# Side-chain changes in a minibinder against PduM

A phenylalanine at the tip of a helix marks this site on PduM, a bacterial microcompartment assembly protein from Salmonella typhimurium. Much of the remaining surface comes from the target's N-terminal helix, where aliphatic side chains run alongside charged ones.

Target sequence: MNGETLQRIVEEIVSRLHRRAQSTATLSVTQLRDADCPALFCQHASLRILLIDLPLLGQLADAETGDAAARKIHDALAFGIRVQLSLHSQLLPVIPVKKLARLPLVFTDEHGLPLVLHAGSVLSYRDVALLSRGRVVVHRKCIVTAMARDAANARNIQLIKQE

Starting binder, 91 residues: MTKEEENPLKLVLRWIKEEARKELGDDPDLYVLVVVEKKDGKFILKIILSNEKPEDIEEYMKMHESPTIELLLGDEGIKVLSGSFHPGEGN

Modelled complex:
């Protein structure tokens, strides 16, 4: 009697968790500012945030939470939500690449192509060898080794060195 | 909902409470035991449901017949490791 009921409760909770795990909410920055985060975090294990601009990227890079979107991104990460930020490829030359690269965030361009931001002063073979597609953005003073360049070419990984 | 403290465990416990109310009515005799183990920098949570008052928590933790949800909590959020009452079948 109670065993069957408790089992149904467990099965419902597991079912909800499995559905949530497969769910991604895609929001503009404006929609994120208006979002009900408790409901959002309950229904989705992942967020994709579109139209990220330089001011917001700057706040994230500097760990500022004055913008509601920056606070909500922080809250999502603290909850264990996977957060993906899409940004226009025209921003790649000017984003604060080193600071952003240290954040537990996934970056893509406007088409969903992966962007790997490199925090270090050297891009080595190891940094590229595990990548299968996308683009790597490095700071203008970053040294790209010959082996890293060869690995990127072999994998069709575009290397972008900021000006 | 309070802005001050929301986390994945509280979410699951709230869902359990909501479903228990639906299935068992208001003020059910439901006991929820949460056993936390830290392994490899992550947390494994074993959430055990019982309608019997726990008199020996060690016994409850060893019972394979109690409905249980096992979760892995890490940087990637909530991962379900197992969930359901499955007594061992010999074959």
């Amino acid at each position: 009697m109670n065993g069957e009921t408790l089992q149904r409760i467990v099965e419902e909770i597991v079912s909800r968790l499995h559905r949530r795990a497969q769910s991604t909410a895609t929001l503009s920055v404006t929609q994120l500012r208006d979002a009900d985060c408790p409901a959002l975090f309950c229904q989705h294990a992942s967020l994709r945030i579109l139209l990220i601009d330089l001011p917001l990227l700057g706040q994230l890079a500097d760990a500022e939470t004055g913008d509601a979107a920056a606070r909500k991104i922080h809250d999502a990460l603290a909850f264990g939500i996977r957060v993906q930020l899409s940004l226009h490829s025209q921003l790649l030359p000017v984003i604060p690449v080193k600071k952003l690269a240290r954040l537990p965030l996934v970056f893509t361009d406007e088409h969903g192509l992966p962007l790997v931001l490199h925090a270090g002063s050297v891009l080595s073979y190891r940094d590229v060898a595990l990548l299968s597609r996308g683009r790597v953005v490095v700071h203008r003073k970053c040294i790209v080794t010959a082996m890293a360049r060869d690995a990127a070419n072999a994998r069709n990984i575009q290397l972008i060195k900021q000006e | 909902m309070t802005k001050e403290e929301e986390n994945p465990l509280k979410l699951v416990l709230r869902w359990i409470k909501e479903e228990a109310r639906k299935e068992l009515g208001d003020d059910p005799d439901l006991y929820v035991l949460v056993v936390v183990e830290k392994k490899d920098g992550k947390f494994i949570l074993k959430i055990i449901l019982s309608n019997e008052k726990p008199e020996d928590i060690e016994e409850y933790m060893k019972m394979h017949e109690s409905p249980t949800i096992e979760l892995l909590l890490g940087d990637e959020g909530i991962k379900v490791l197992s969930g359901s009452f499955h007594p061992g079948e010999g074959n």

The binder's first helix reaches from target Phe79 past Cys42 and along the N-terminal helix, while its strands cover target Leu6, Val10 and Val14. All structures here, and every gain or loss in binding, come from computation and have not been checked by experiment. Each candidate is made from the parent sequence, the leading design at that point, and replaces it only by coming out ahead.

## E4L, P8Q, L11I and G83V

Together, E4L, P8Q, L11I and G83V are predicted to strengthen binding. Three converge from the binder's first helix on target Phe79: Leu4 makes a contact that glutamate lacks, Ile11 reaches the ring while keeping target Cys42, and Gln8 replaces proline's packing with a backbone hydrogen bond. On the fourth strand, Val83 rests against target Val10, which glycine only grazes.

The pose shifts, and binder Asn7 and Arg14 gain hydrogen bonds to the target backbone at Ala78 and Pro38. Better enclosure of the phenylalanine may explain the gain, though no single change can be credited. All four carry forward.

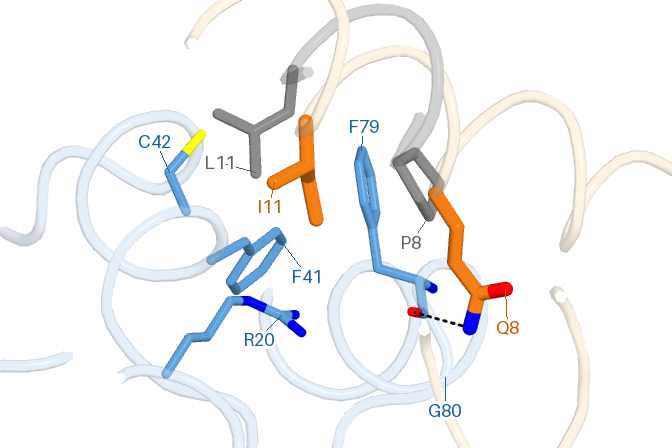
L11I and P8Q near target Phe41, Cys42 and Phe79, with old side chains gray, new ones orange and target residues blue. Only one of the repeated predictions is pictured each time, with dashes for its possible hydrogen bonds; the text counts only contacts that most of the models share.

## N7M, I11W, W15Y and M63L

The candidate with N7M, I11W, W15Y and M63L comes out far behind in the prediction and is dropped. Met7 cannot make asparagine's hydrogen bond to target Ala78. Trp11 extends to target Leu17 and Arg20, Tyr15 gives up that arginine, and binder position 63 stays off the interface. Binder Leu4, Gln8 and Arg14 also lose interactions, so the bulky indole may be unseating this end of the helix, although its effect is not isolated.

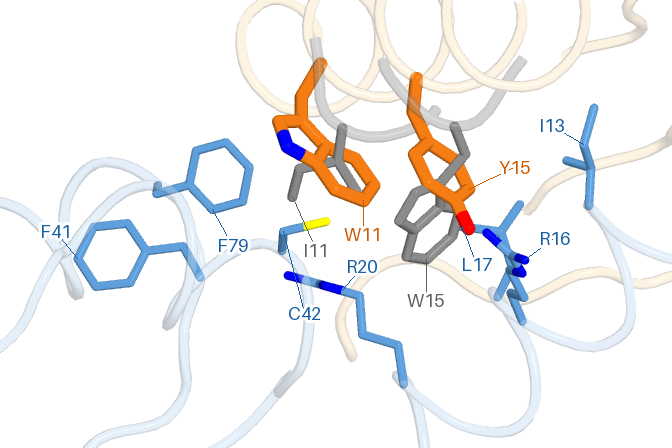
W15Y and I11W among target Ile13, Arg16, Leu17, Arg20, Cys42 and Phe79.

## L4M, V35I and P67A

L4M, V35I and P67A are predicted to boost binding slightly. The flexible Met4 trades target Phe79 for Ala78 and Gly80, and binder position 35 has no steady contact either way. On the third strand, Ala67 keeps target Leu6 but releases Val10, while binder Glu65 gains a hydrogen bond to the backbone of target Gly3. Removing proline perhaps lets this segment settle. This candidate becomes the parent sequence.

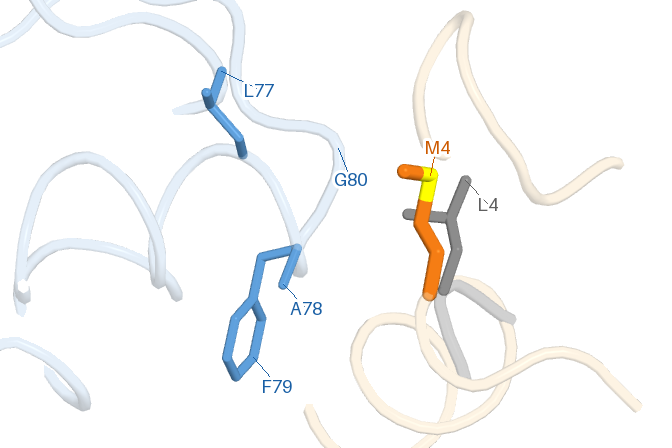
L4M beside target Leu77, Ala78, Phe79 and Gly80.

## W15I and I35V

Pairing W15I with I35V is predicted to be beneficial. In the middle of the binder's first helix, Trp15 spans target Arg16, Leu17, Arg20 and Cys42; isoleucine instead covers Ile13, Arg16 and Leu17. Binder Ile11 now reaches target Arg20 and Phe41, suggesting that a smaller neighbor lets it seat more fully. The reversion at binder position 35 makes no steady contact, so W15I is the likelier cause. Both changes enter the parent sequence.

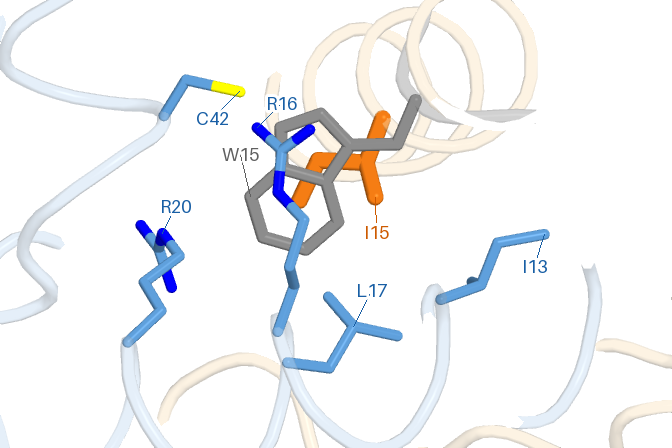
W15I facing target Ile13, Arg16, Leu17, Arg20 and Cys42.

## Q8L, S82K and S84R

Q8L, S82K and S84R are predicted to be neutral, so the parent sequence stands. Leu8 forfeits glutamine's hydrogen bond to target Phe79 and only brushes that residue, suggesting the bond is dispensable. The two new basic side chains on the fourth strand, like the serines they replace, find no steady partner.

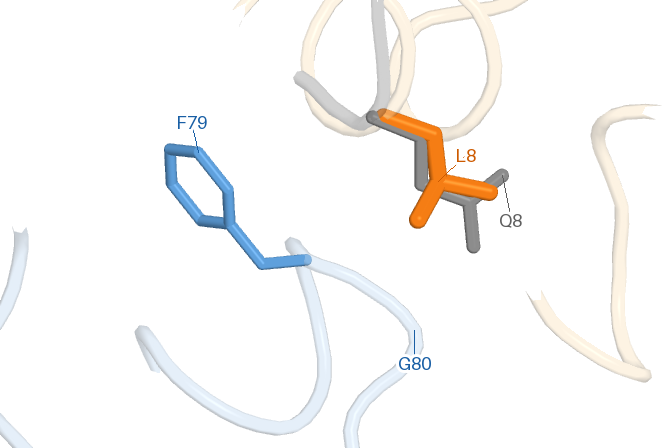
Q8L next to target Phe79 and Gly80.

## Q8L, R14Q, E23D and I69A

With Q8L, R14Q, E23D and I69A, the candidate comes out level in the prediction. Leu8 exchanges its hydrogen bond for packing against target Phe79, and Gln14 keeps target Cys42 but not Pro38. The shorter Asp23 loses target Thr5 yet preserves the salt bridge to Arg8. Ala69 no longer reaches target Val10, at no evident net cost.

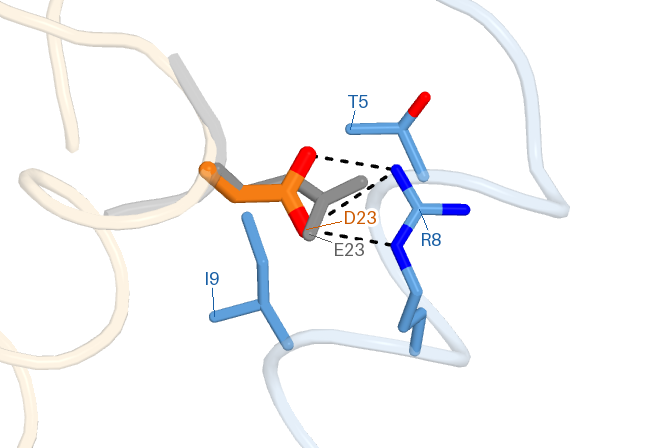
E23D with target Thr5, Arg8 and Ile9.

## Q8L, I48A, I69L and F85Y

Predicted binding hardly moves with Q8L, I48A, I69L and F85Y. Leu8 again lies against target Phe79 without the hydrogen bond. In the binder's sheet, Ala48 only skims target Leu6, and Leu69 sits more loosely on target Val10 than isoleucine does. Tyr85 retains phenylalanine's contacts with target Gln7 and Val10, so its hydroxyl seems to add little.

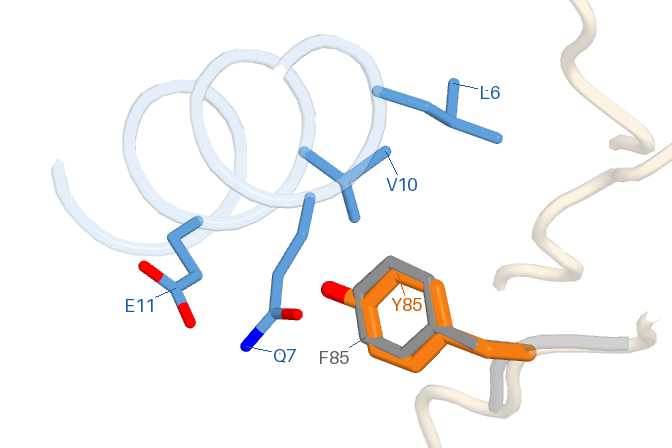
F85Y against target Leu6, Gln7, Val10 and Glu11.

## M4K, R14Q and V80E

M4K, R14Q and V80E leave predicted binding about where it is. Lys4 moves from target Gly80 to Ala78, Gln14 lets go of target Pro38, and Glu80 on the fourth strand abandons valine's contact with target Leu17. Binder Val12 picks up that leucine, which may compensate.

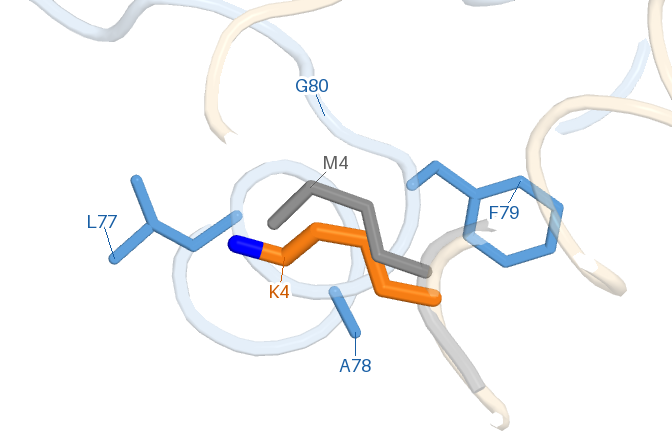
M4K alongside target Ala78, Phe79 and Gly80.

## N7L, E65N and V80F

The combination of N7L, E65N and V80F is predicted to be neutral. Leu7 stays against target Ala78 and Phe79 without asparagine's hydrogen bond. In a binder loop, Asn65 bonds to the backbone of target Met1 instead of Gly3, while binder Phe80 leaves target Leu17 for Val14 and His18. These look like roughly even exchanges.

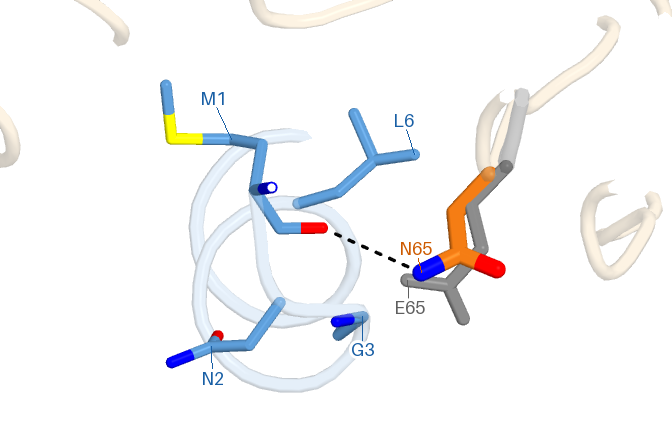
E65N near target Met1, Asn2, Gly3 and Leu6.

## I11E and L71N

I11E and L71N are predicted to diminish binding sharply and are not kept. The complex cannot be modelled reliably, so there are no new contacts to interpret. In the parent sequence, Ile11 sits among target Arg20, Phe41, Cys42 and Phe79, whereas binder Leu71 only grazes target Leu17. Burying a carboxylate in that largely nonpolar pocket would be costly and is the likelier cause, though L71N could also disturb the binder's sheet.

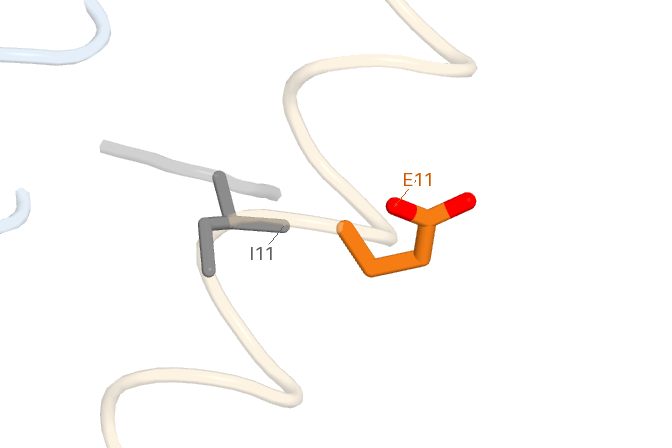
I11E with the old binder laid onto the new pose, where no target residue is close enough to be drawn.

## M4L, I48A and M61I

A candidate carrying M4L, I48A and M61I ties with the parent sequence in the prediction. Leu4 contacts target Phe79 in place of Gly80, and binder Gln8 loses its hydrogen bond there, possibly an even trade. Ala48 makes only a glancing approach to target Leu6, and position 61 in the binder's second helix remains out of contact.

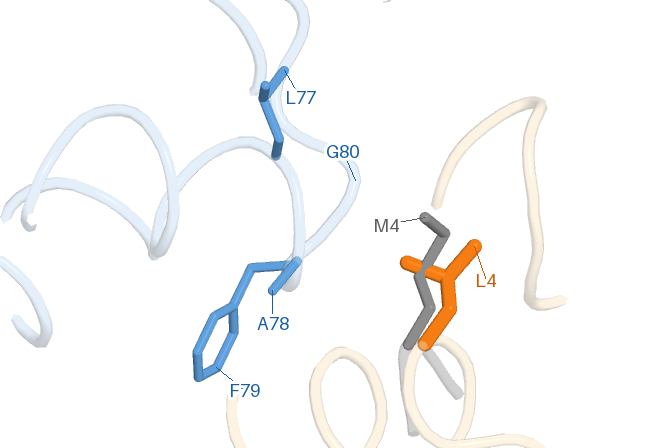
M4L beside target Leu77, Ala78, Phe79 and Gly80.

## M4E and V80P

M4E with V80P is predicted neither to strengthen nor to weaken binding. Glu4 touches target Gly80 as methionine does, consistent with a peripheral position that accepts charge. Pro80 keeps target Leu17 and adds Val14 and His18, but binder Ile15 loses its own contact with that leucine.

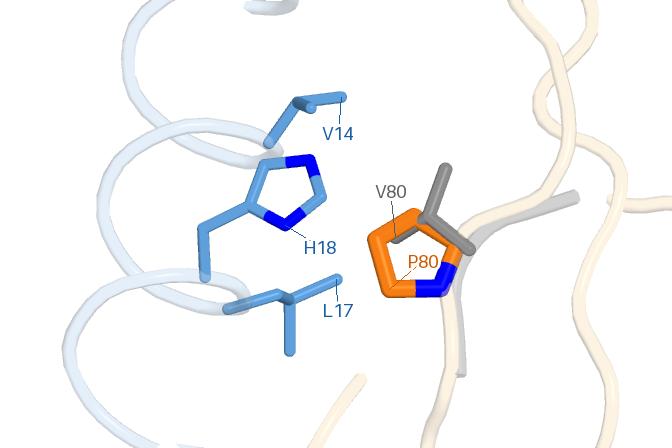
V80P facing target Val14, Leu17 and His18.

## N7W, A20V, E65L and I78E

As a group, N7W, A20V, E65L and I78E are predicted to weaken binding, and the parent sequence stays. Trp7 and Leu65 replace hydrogen bonds to the target backbone, at Ala78 and Gly3, with packing. Val20, like alanine, scarcely reaches target Ile9, and Glu78 gains a salt bridge to target Arg20. Meanwhile binder Gln8, Ile11 and Ile15 each lose an interaction. Since leucine is tolerated at binder position 7, tryptophan's bulk is a better suspect than the missing bond, but the changes are not separated.

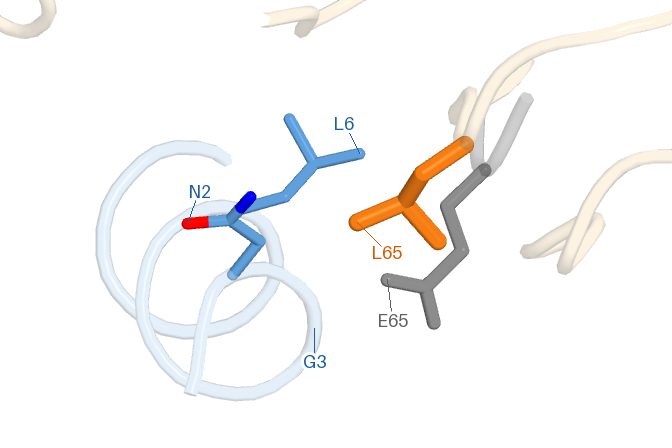
E65L near target Asn2, Gly3 and Leu6.

## I16M, E19D and F85W

The predicted effect of I16M, E19D and F85W is neutral. Met16 covers target Ile13 as isoleucine does. Asp19 adds a hydrogen bond to that residue's backbone, keeping both the salt bridge to target Arg16 and the unfavorable proximity to Glu12. Trp85 spreads onto target Leu6, while binder Glu65 loses its backbone bond, perhaps offsetting the gains.

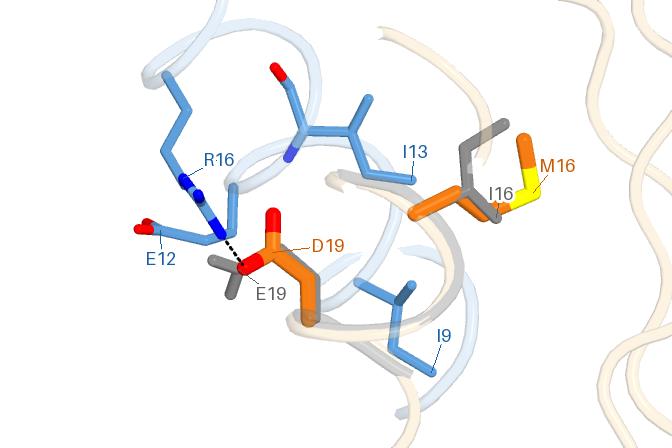
E19D and I16M with target Ile9, Glu12, Ile13 and Arg16.

## M4L, I69L and F85Y

M4L, I69L and F85Y come out even in the prediction. Leu4 shifts onto target Phe79 as binder Gln8 loses its bond, Leu69 loosens the contact with target Val10, and Tyr85 holds target Gln7 and Val10. These conservative swaps appear to preserve the character of the interface.

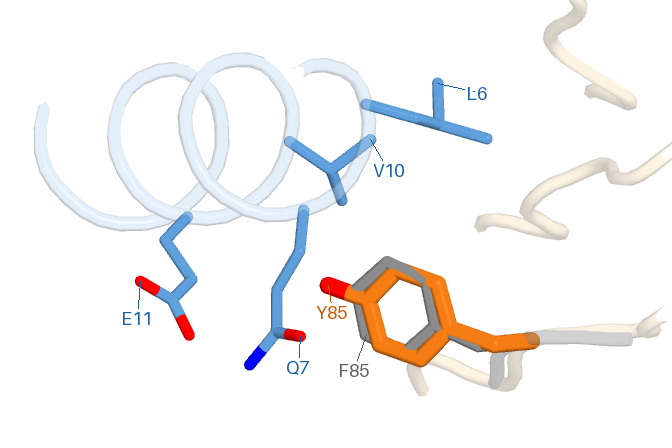
F85Y beside target Leu6, Gln7, Val10 and Glu11.

## M4L and I16V

No clear difference in binding is predicted for M4L and I16V. Leu4 again moves from target Gly80 to Phe79, with loss of the binder's Gln8 hydrogen bond. Val16, a carbon smaller than isoleucine, still meets target Ile13, so exact size seems unimportant there.

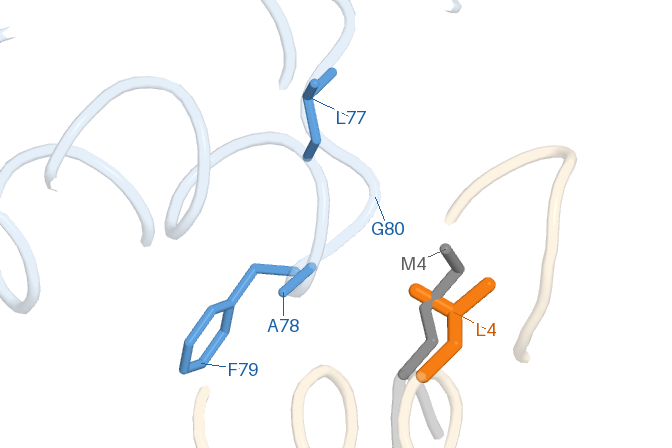
M4L near target Ala78, Phe79 and Gly80.

## M4K, R14Q, A20V and E23D

M4K, R14Q, A20V and E23D, all in the first helix, are predicted to be neutral. Lys4 stays on target Gly80, Gln14 retains only target Cys42, and Val20 remains at the fringe of target Ile9. Asp23 keeps the salt bridge to target Arg8, and binder Leu24 takes over the contact with target Thr5, which may cover for the shorter acid.

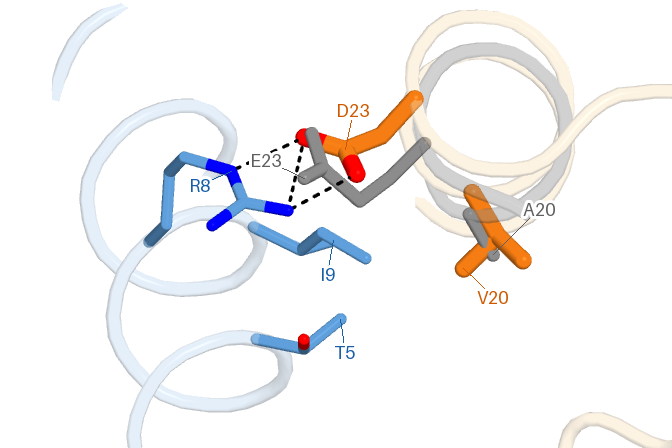
E23D and A20V alongside target Thr5, Arg8 and Ile9.

## M4L, V35I, V80I and S84R

Combining M4L, V35I, V80I and S84R leaves predicted binding essentially unchanged. Leu4 repeats its move to target Phe79, and binder positions 35 and 84 still lack steady partners. Ile80 extends from target Leu17 to Val14 and His18, but the broader coverage brings no evident advantage.

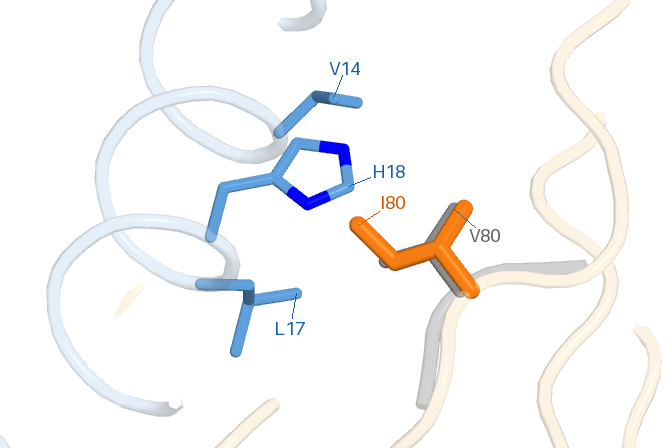
V80I against target Val14, Leu17 and His18.

## A20V, E23D, E65Y and V80E

The candidate with A20V, E23D, E65Y and V80E comes out level in the prediction. Val20 stays marginal to target Ile9, and Asp23 still pairs with target Arg8. Tyr65 swaps a backbone hydrogen bond for packing against target Gly3 and Leu6. Glu80 leaves target Leu17, and binder Val12 again fills in.

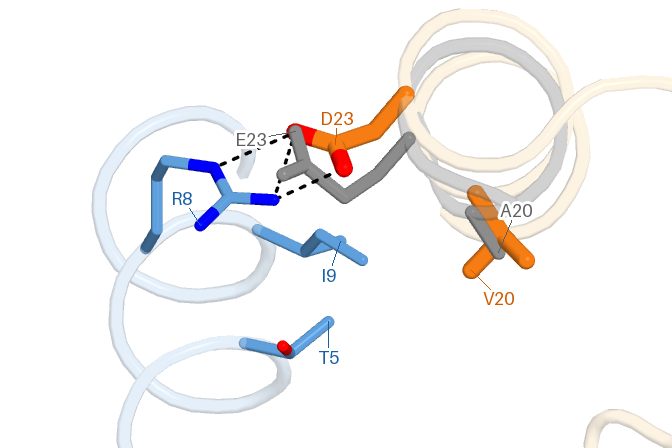
E23D and A20V near target Thr5, Arg8 and Ile9.

## What PduM wants from a binder

The best design of the series is the parent sequence established by W15I and I35V: MTKMEENQLKIVLRIIKEEARKELGDDPDLYVLVVVEKKDGKFILKIILSNEKPEDIEEYMKMHESATIELLLGDEGIKVLSVSFHPGEGN

It differs from the start by E4M, P8Q, L11I, W15I, P67A and G83V, and comes out far ahead of it in the prediction, with a confidently modelled interface.

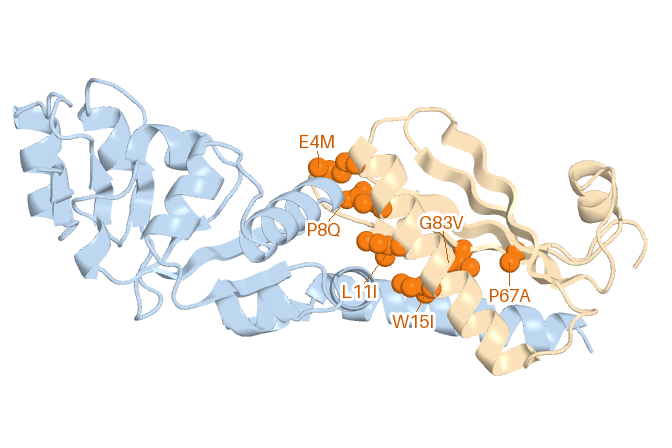
The whole final complex, with the target pale blue, the binder pale orange and side chains that differ from the start as orange spheres.

The predictions favor medium-sized, branched hydrophobic residues at the center of the binder's first helix. Ile11 fits among target Arg20, Phe41, Cys42 and Phe79, and binder Ile15 lies over target Ile13, Arg16 and Leu17. At binder position 16, isoleucine, valine and methionine all maintain the contact with target Ile13. Acids at binder positions 19 and 23 pair with target Arg16 and Arg8; either length serves, though no candidate tests removing those charges.

The binder's sheet supplies a nonpolar cover for target Leu6, Val10 and Val14, with a small Ala67, aliphatic Ile69 and Val83, and an aromatic ring at position 85. The margins are more forgiving: binder positions 4 and 80 accept varied chemistry, and the hydrogen bonds from Asn7, Gln8 and Glu65 can each be lost without a net predicted penalty.

The predictions argue most strongly against charge or great bulk at binder position 11, and more tentatively against tryptophan at 7 or 15. Each warning rests on changes made in combination, but together they favor compact nonpolar side chains that let the helix lie closely against the target.